Mutating a nanobody against the crAss001_48 related protein

The target is the crAss001_48 related protein from Burkholderiales: MTAGLMPHELRVVHEKNELDERLAKLNSFIAGEAFAKLDWEDSKLLVRQSGLMTQLQGVLADRIARFSAKK

The starting nanobody, numbered sequentially along its chain: QVQLVESGGGLVQAGGSLRLSCAASGRGAIILKYGWFRQAPGKERESVAAISYSSGGTHYADSVKGRFTISRDNSKNTVYLQMNSLKPEDTAVYYCAAFGLDLRDGGAQKEYWGQGTQVTVSS

This is the structural model for those sequences.
Amino acid sequence: MTAGLMPHELRVVHEKNELDERLAKLNSFIAGEAFAKLDWEDSKLLVRQSGLMTQLQGVLADRIARFSAKK
Amino acid sequence: QVQLVESGGGLVQAGGSLRLSCAASGRGAIILKYGWFRQAPGKERESVAAISYSSGGTHYADSVKGRFTISRDNSKNTVYLQMNSLKPEDTAVYYCAAFGLDLRDGGAQKEYWGQGTQVTVSS
């Protein structure tokens, strides 16, 4: 699905892939036992971070879909 | 919107027990952690206990370890604080709190607090 993409389009795909990996790790931490012991304020910040990363993930997915649709 | 309502506070003699309940109601949020906090007159609010929704893992303040137990009943959307071996220094207003993602606000992180329930431990 990346065949024929321009260099800047490939960079967006790479960005999305790295975000997917980092978000999966963050969400695994939030689901795990260590999260329960984390300070309340730090816990809120991690959850806020996860929410923002999820929104960015959606935007990058939409941009990538437009790359393919134009070809 | 999520609402938290505490109950179970009251007056009890030292050495006694109380069970606090926190009923969560409302829609549009995914709650990720619940906590109990307390505030005594002239003191800052302090964390007492927390429970993570996904893992069920718990955390307690040192001053209550071994005496208090946080738990939840997911079928009733209710979190409990079982308080045993109560001491006069446990006298405070106890607050239920929660945070999670508010689905109505683009998945933004939101925090919710109850009104508080008074616990008074007499010597």

All structures and effects on binding described here are computed predictions, not measurements.

What happens when the binder takes S52F+S54G+L101Y, spanning CDR2 and CDR3? The set is predicted to be severely damaging, so the starting design remains the baseline. Binder S52, S54 and L101 originally rest against target A36, A31 and V47, respectively, but the mutant cannot be placed reliably. Crowding by either new ring is plausible, though no single mutation can be blamed.

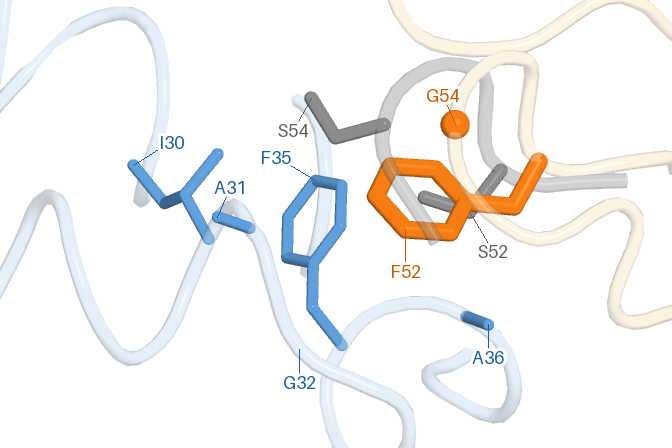
S52F+S54G near target A31, F35 and A36, with old side chains gray, new ones orange and target residues blue. Only one of the repeated predictions is pictured each time, with dashes for its possible hydrogen bonds; a bond that most other predictions lack is treated as absent in the text.

How does A98Y in CDR3 fare? It is predicted to be tolerated, without improving on the baseline. Alanine and tyrosine both only graze target W40, which suggests the ring adds little useful contact. Elsewhere, binder S54 and S55 gain hydrogen bonds to the target backbone, while packing on target A31 and R48 is lost.

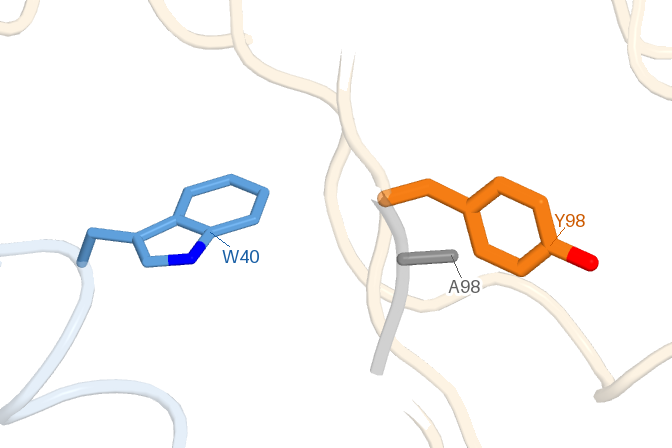
A98Y beside target W40.

What does G57F do in CDR2? By the model, this variant is less likely to bind, and it is dropped. Glycine hardly reaches target A36, whereas phenylalanine lies against both A36 and K37. Binder A50 also meets target W40, while binder S54 loses its packing on target A31. These contacts do not clearly explain the decline.

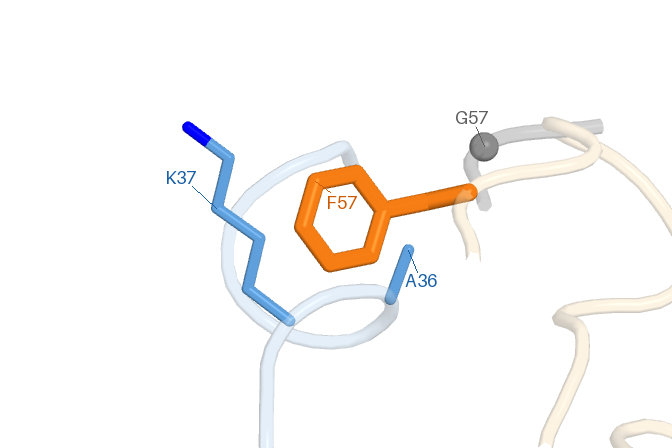
G57F with target A36 and K37.

How does the binder respond to K33N+G35D+S55D in CDR1 and CDR2? The predicted damage is large, and the baseline stands. Binder K33 normally hydrogen-bonds to target S43 and the backbone of F35, A36 and L38, while packing against F35, A36 and W40. Binder G35 skims target W40, and binder S55 touches target G32 and E33. The mutant has no dependable pose. Losing the lysine's network is a likely cause, but this round cannot separate it from the added aspartates.

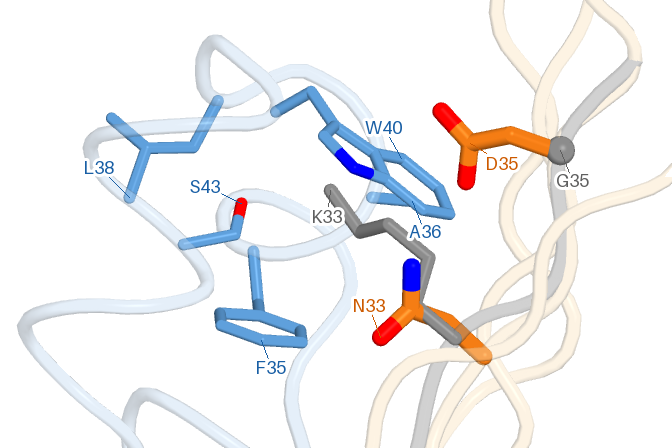
K33N+G35D laid onto the earlier pose, with target F35, A36, L38, W40 and S43.

What follows from F99W in CDR3? It is predicted to be damaging and is not kept. Both aromatic side chains contact target F35, W40, S43, K44 and V47. With tryptophan, however, binder L32 and L101 lose their packing on target V47, as does binder S54 on target A31. The larger ring may hold its neighbours away from this helical surface.

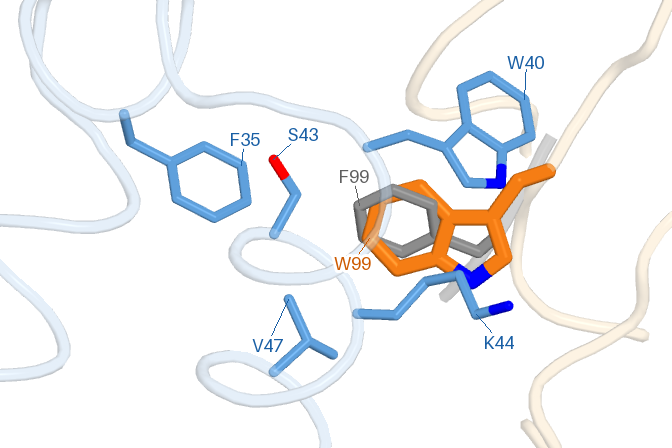
F99W among target F35, W40, S43, K44 and V47.

Does S52A in CDR2 change the outlook? It is predicted to be advantageous and becomes the baseline. Alanine sits against target A36 just as serine does, so the contacts offer no direct explanation. One possibility is that a nonpolar side chain suits the target's methyl group better than a hydroxyl, which is costly to bury without a partner.

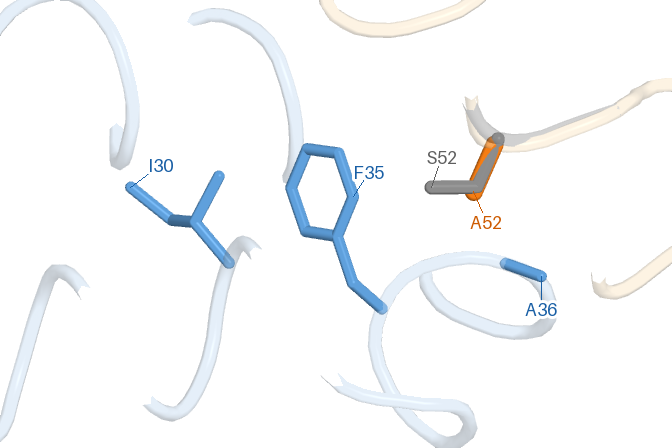
S52A near target I30, F35 and A36.

What is the effect of K33T in CDR1? The model makes binding far less likely, so lysine stays. Its bonds to target S43 and the backbone of F35, A36 and L38 give way to a complex with no trustworthy arrangement. Lysine carries a charged hydrogen-bond donor on a long arm, well suited to the exposed carbonyls at a helix end. Threonine probably cannot reach them.

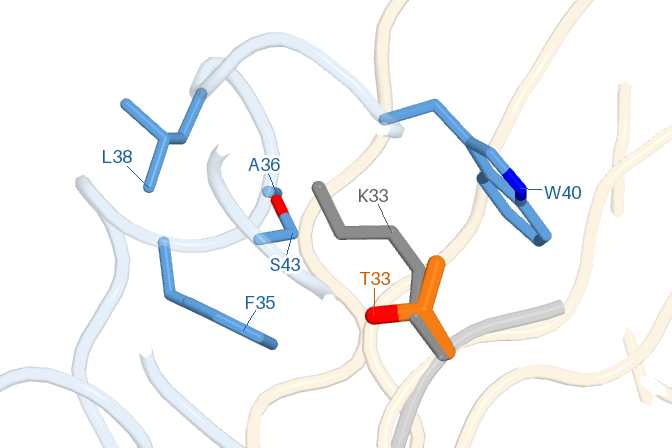
K33T laid onto the earlier pose, with target F35, A36, L38, W40 and S43.

How does L101I in CDR3 compare with the baseline? The two are about equally likely to bind, by the model, and leucine is retained. Leucine packs against target V47, which isoleucine only brushes, and the backbone of binder G106 loses its hydrogen bond to target Q55. Neither interaction therefore seems decisive.

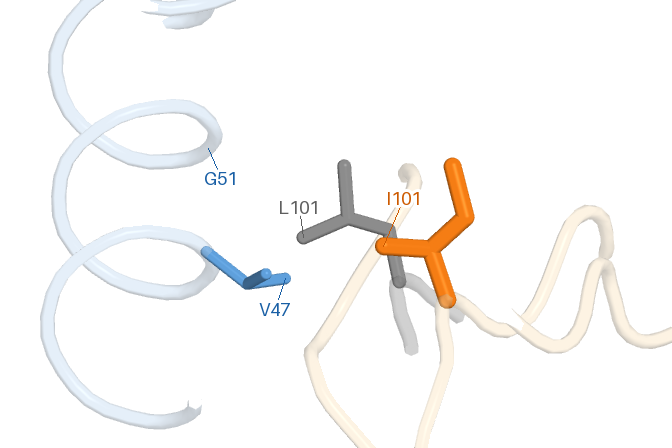
L101I near target V47 and G51.

What comes of Y34T+S55E+L101Q, with a mutation in each CDR? The combination is predicted to be neutral and is set aside. Binder position 34 stays at the fringe of target W40, position 55 shifts its packing from target E33 to G32, and Q101 preserves the contact with target V47. In this combination, at least, position 101 need not be hydrophobic.

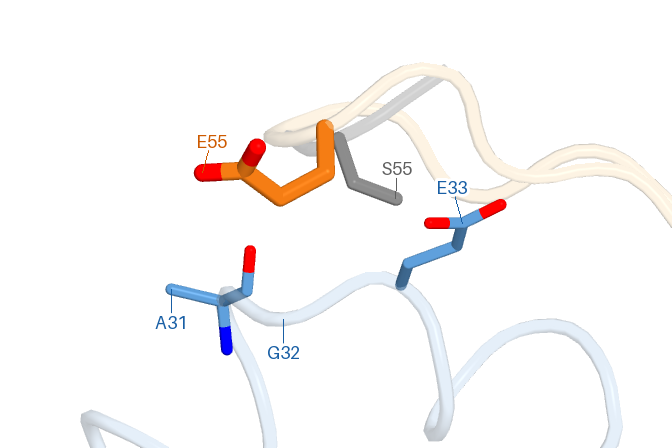
S55E beside target A31, G32 and E33.

Where does F99L in CDR3 lead? By the model, the binder is more likely to bind, and the mutation joins S52A in the baseline. Leucine gives up target F35 but keeps W40, S43, K44 and V47, while binder S55 gains a hydrogen bond to the backbone of target G32. With leucine ahead of phenylalanine and tryptophan behind it, a smaller hydrophobic group appears to fit this spot more comfortably.

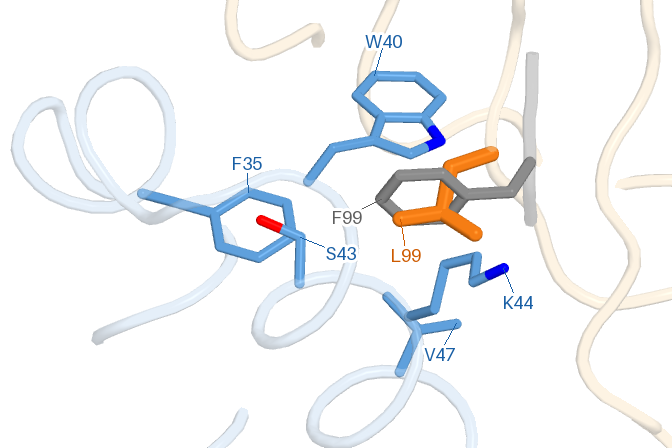
F99L among target F35, W40, S43, K44 and V47.

Does G106Q in CDR3 matter? It is predicted to make little difference, leaving the baseline unchanged. The hydrogen bond to target Q55 comes from the binder's backbone, which glutamine supplies just as glycine does.

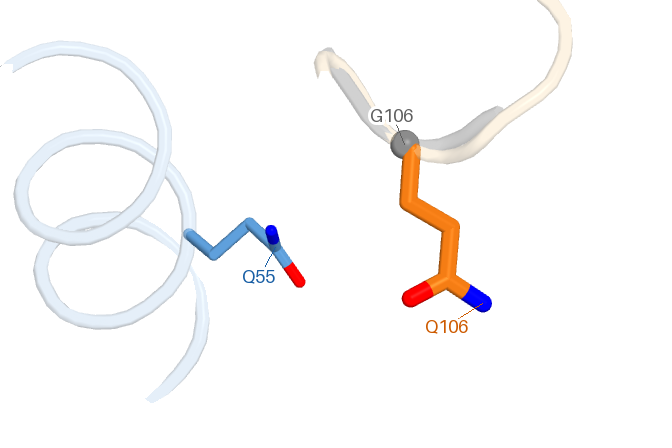
G106Q beside target Q55.

What about K33R+G57N+H59Y across CDR1 and CDR2? This set is predicted to be highly damaging and is discarded. In the baseline, binder K33 makes its hydrogen-bond network, G57 lies at the edge of target E33 and A36, and H59 leans on target K37. The mutant's placement is too uncertain to assign contacts. Arginine keeps the positive charge, but its broad tip may not fit the lysine site, although the other mutations could also be responsible.

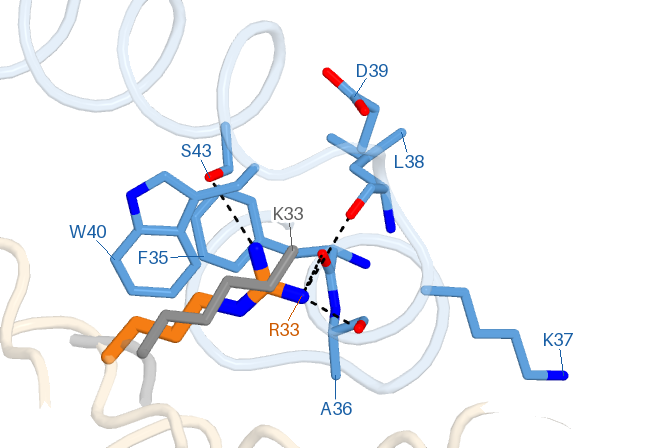
K33R with target F35 through W40 and S43.

How does L32K+H59D+Q109M, spread over the three CDRs, turn out? It is predicted to be advantageous, and the whole set enters the baseline. Binder K32 keeps leucine's packing on target I30 and V47. Binder D59 stays against target K37, and binder M109 retains target V47 and R48 while releasing K44. The backbone of binder T58 now hydrogen-bonds to target K37, and binder K33 adds packing on target S43. An acidic residue beside target K37 may help, but no mutation here can be credited individually.

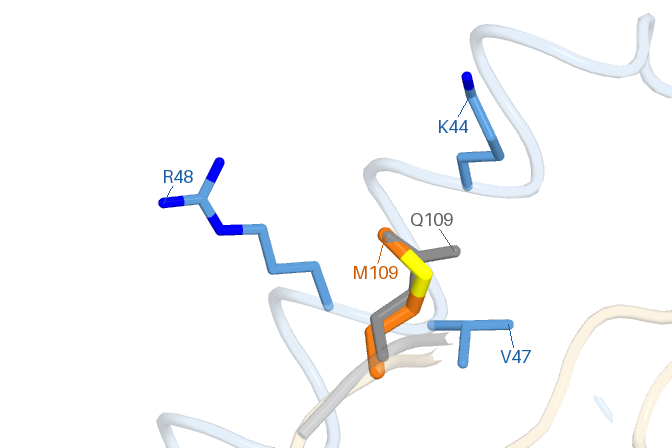
Q109M with target K44, V47 and R48.

What results from S54G+D59S+E111L in CDR2 and CDR3? The model finds it tolerated but no better, so it is not carried forward. Binder E111 has a hydrogen bond to target W40 and a salt bridge to K44, neither of which leucine can make, and binder G54 scarcely meets target A31. In exchange, binder S59 hydrogen-bonds to the backbone of target A36, binder S55 to that of target A31, and framework S47 to target W40. These gains may offset the losses.

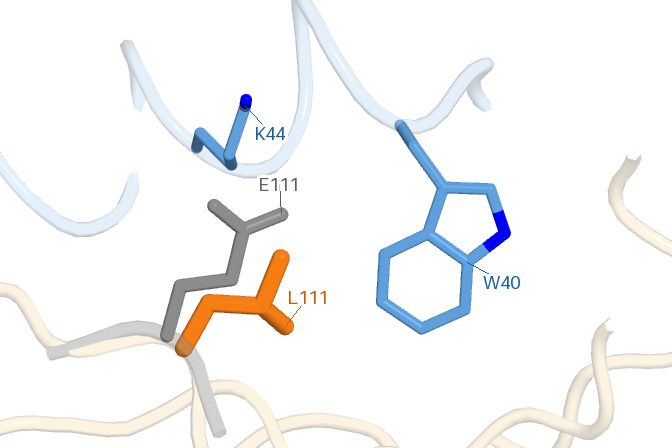
E111L near target W40 and K44.

What does K33N do on its own in CDR1? Binding becomes much less likely, by the model, and the baseline holds. Asparagine still touches target F35 and W40, but loses lysine's hydrogen bonds to S43 and the backbone of F35, A36 and L38. A short, neutral amide apparently cannot replace the long, charged side chain, even without the aspartates that accompany it in the earlier round.

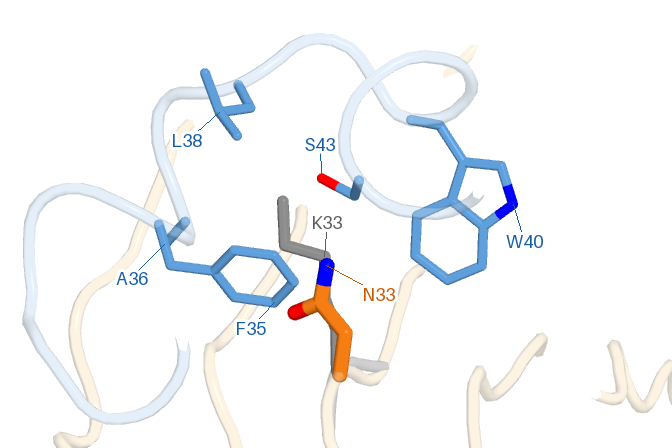
K33N with target F35, A36, L38, W40 and S43.

How is G100M in CDR3 received? It is predicted to be tolerated, with no gain, and glycine remains. Either residue makes only glancing contact with target V47, so the added side chain seems to find little to hold. Binder K33 loses its packing on target S43 at no evident cost.

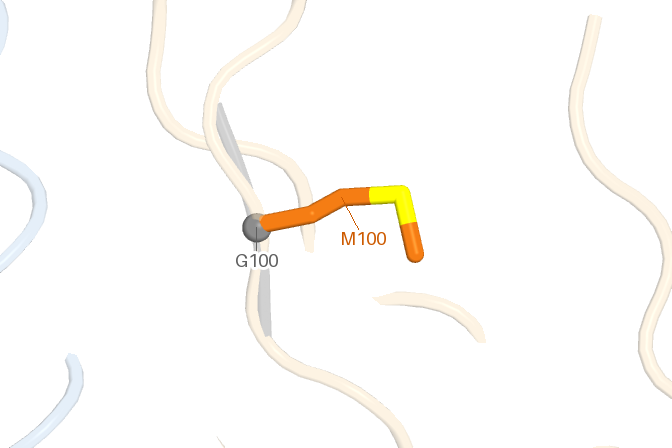
G100M, with no target residue close enough to be drawn.

The best design overall carries L32K+S52A+H59D+F99L+Q109M. It has a confidently predicted interface and, by the model, is far more likely to bind than the starting nanobody.

Its sequence is: QVQLVESGGGLVQAGGSLRLSCAASGRGAIIKKYGWFRQAPGKERESVAAIAYSSGGTDYADSVKGRFTISRDNSKNTVYLQMNSLKPEDTAVYYCAALGLDLRDGGAMKEYWGQGTQVTVSS

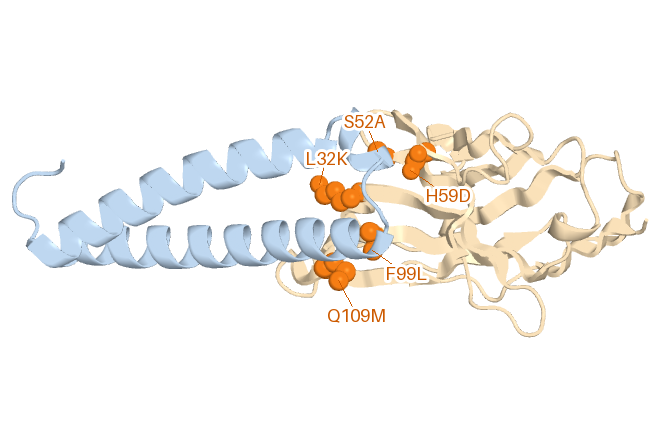
The final complex, with the target pale blue, the binder pale orange and side chains that differ from the start as orange spheres.

Above all, the predictions favor lysine at binder position 33, bonding to target S43 and the backbone of F35, A36 and L38. They also favor modestly sized nonpolar side chains: alanine at binder position 52 against target A36, and leucine at 99 against target W40, S43 and K44. Binder F37 and A97 add packing on target W40, though neither is varied. Binder K32, D59 and M109 are favored as a group, placing long side chains against target V47 and an acid beside target K37.

Binder positions 98, 100 and 106 accept larger residues without predicted benefit, and the salt bridge from binder E111 can be lost when other contacts form. What the predictions advise against is replacing binder K33, enlarging position 99 to tryptophan, or putting phenylalanine at 57.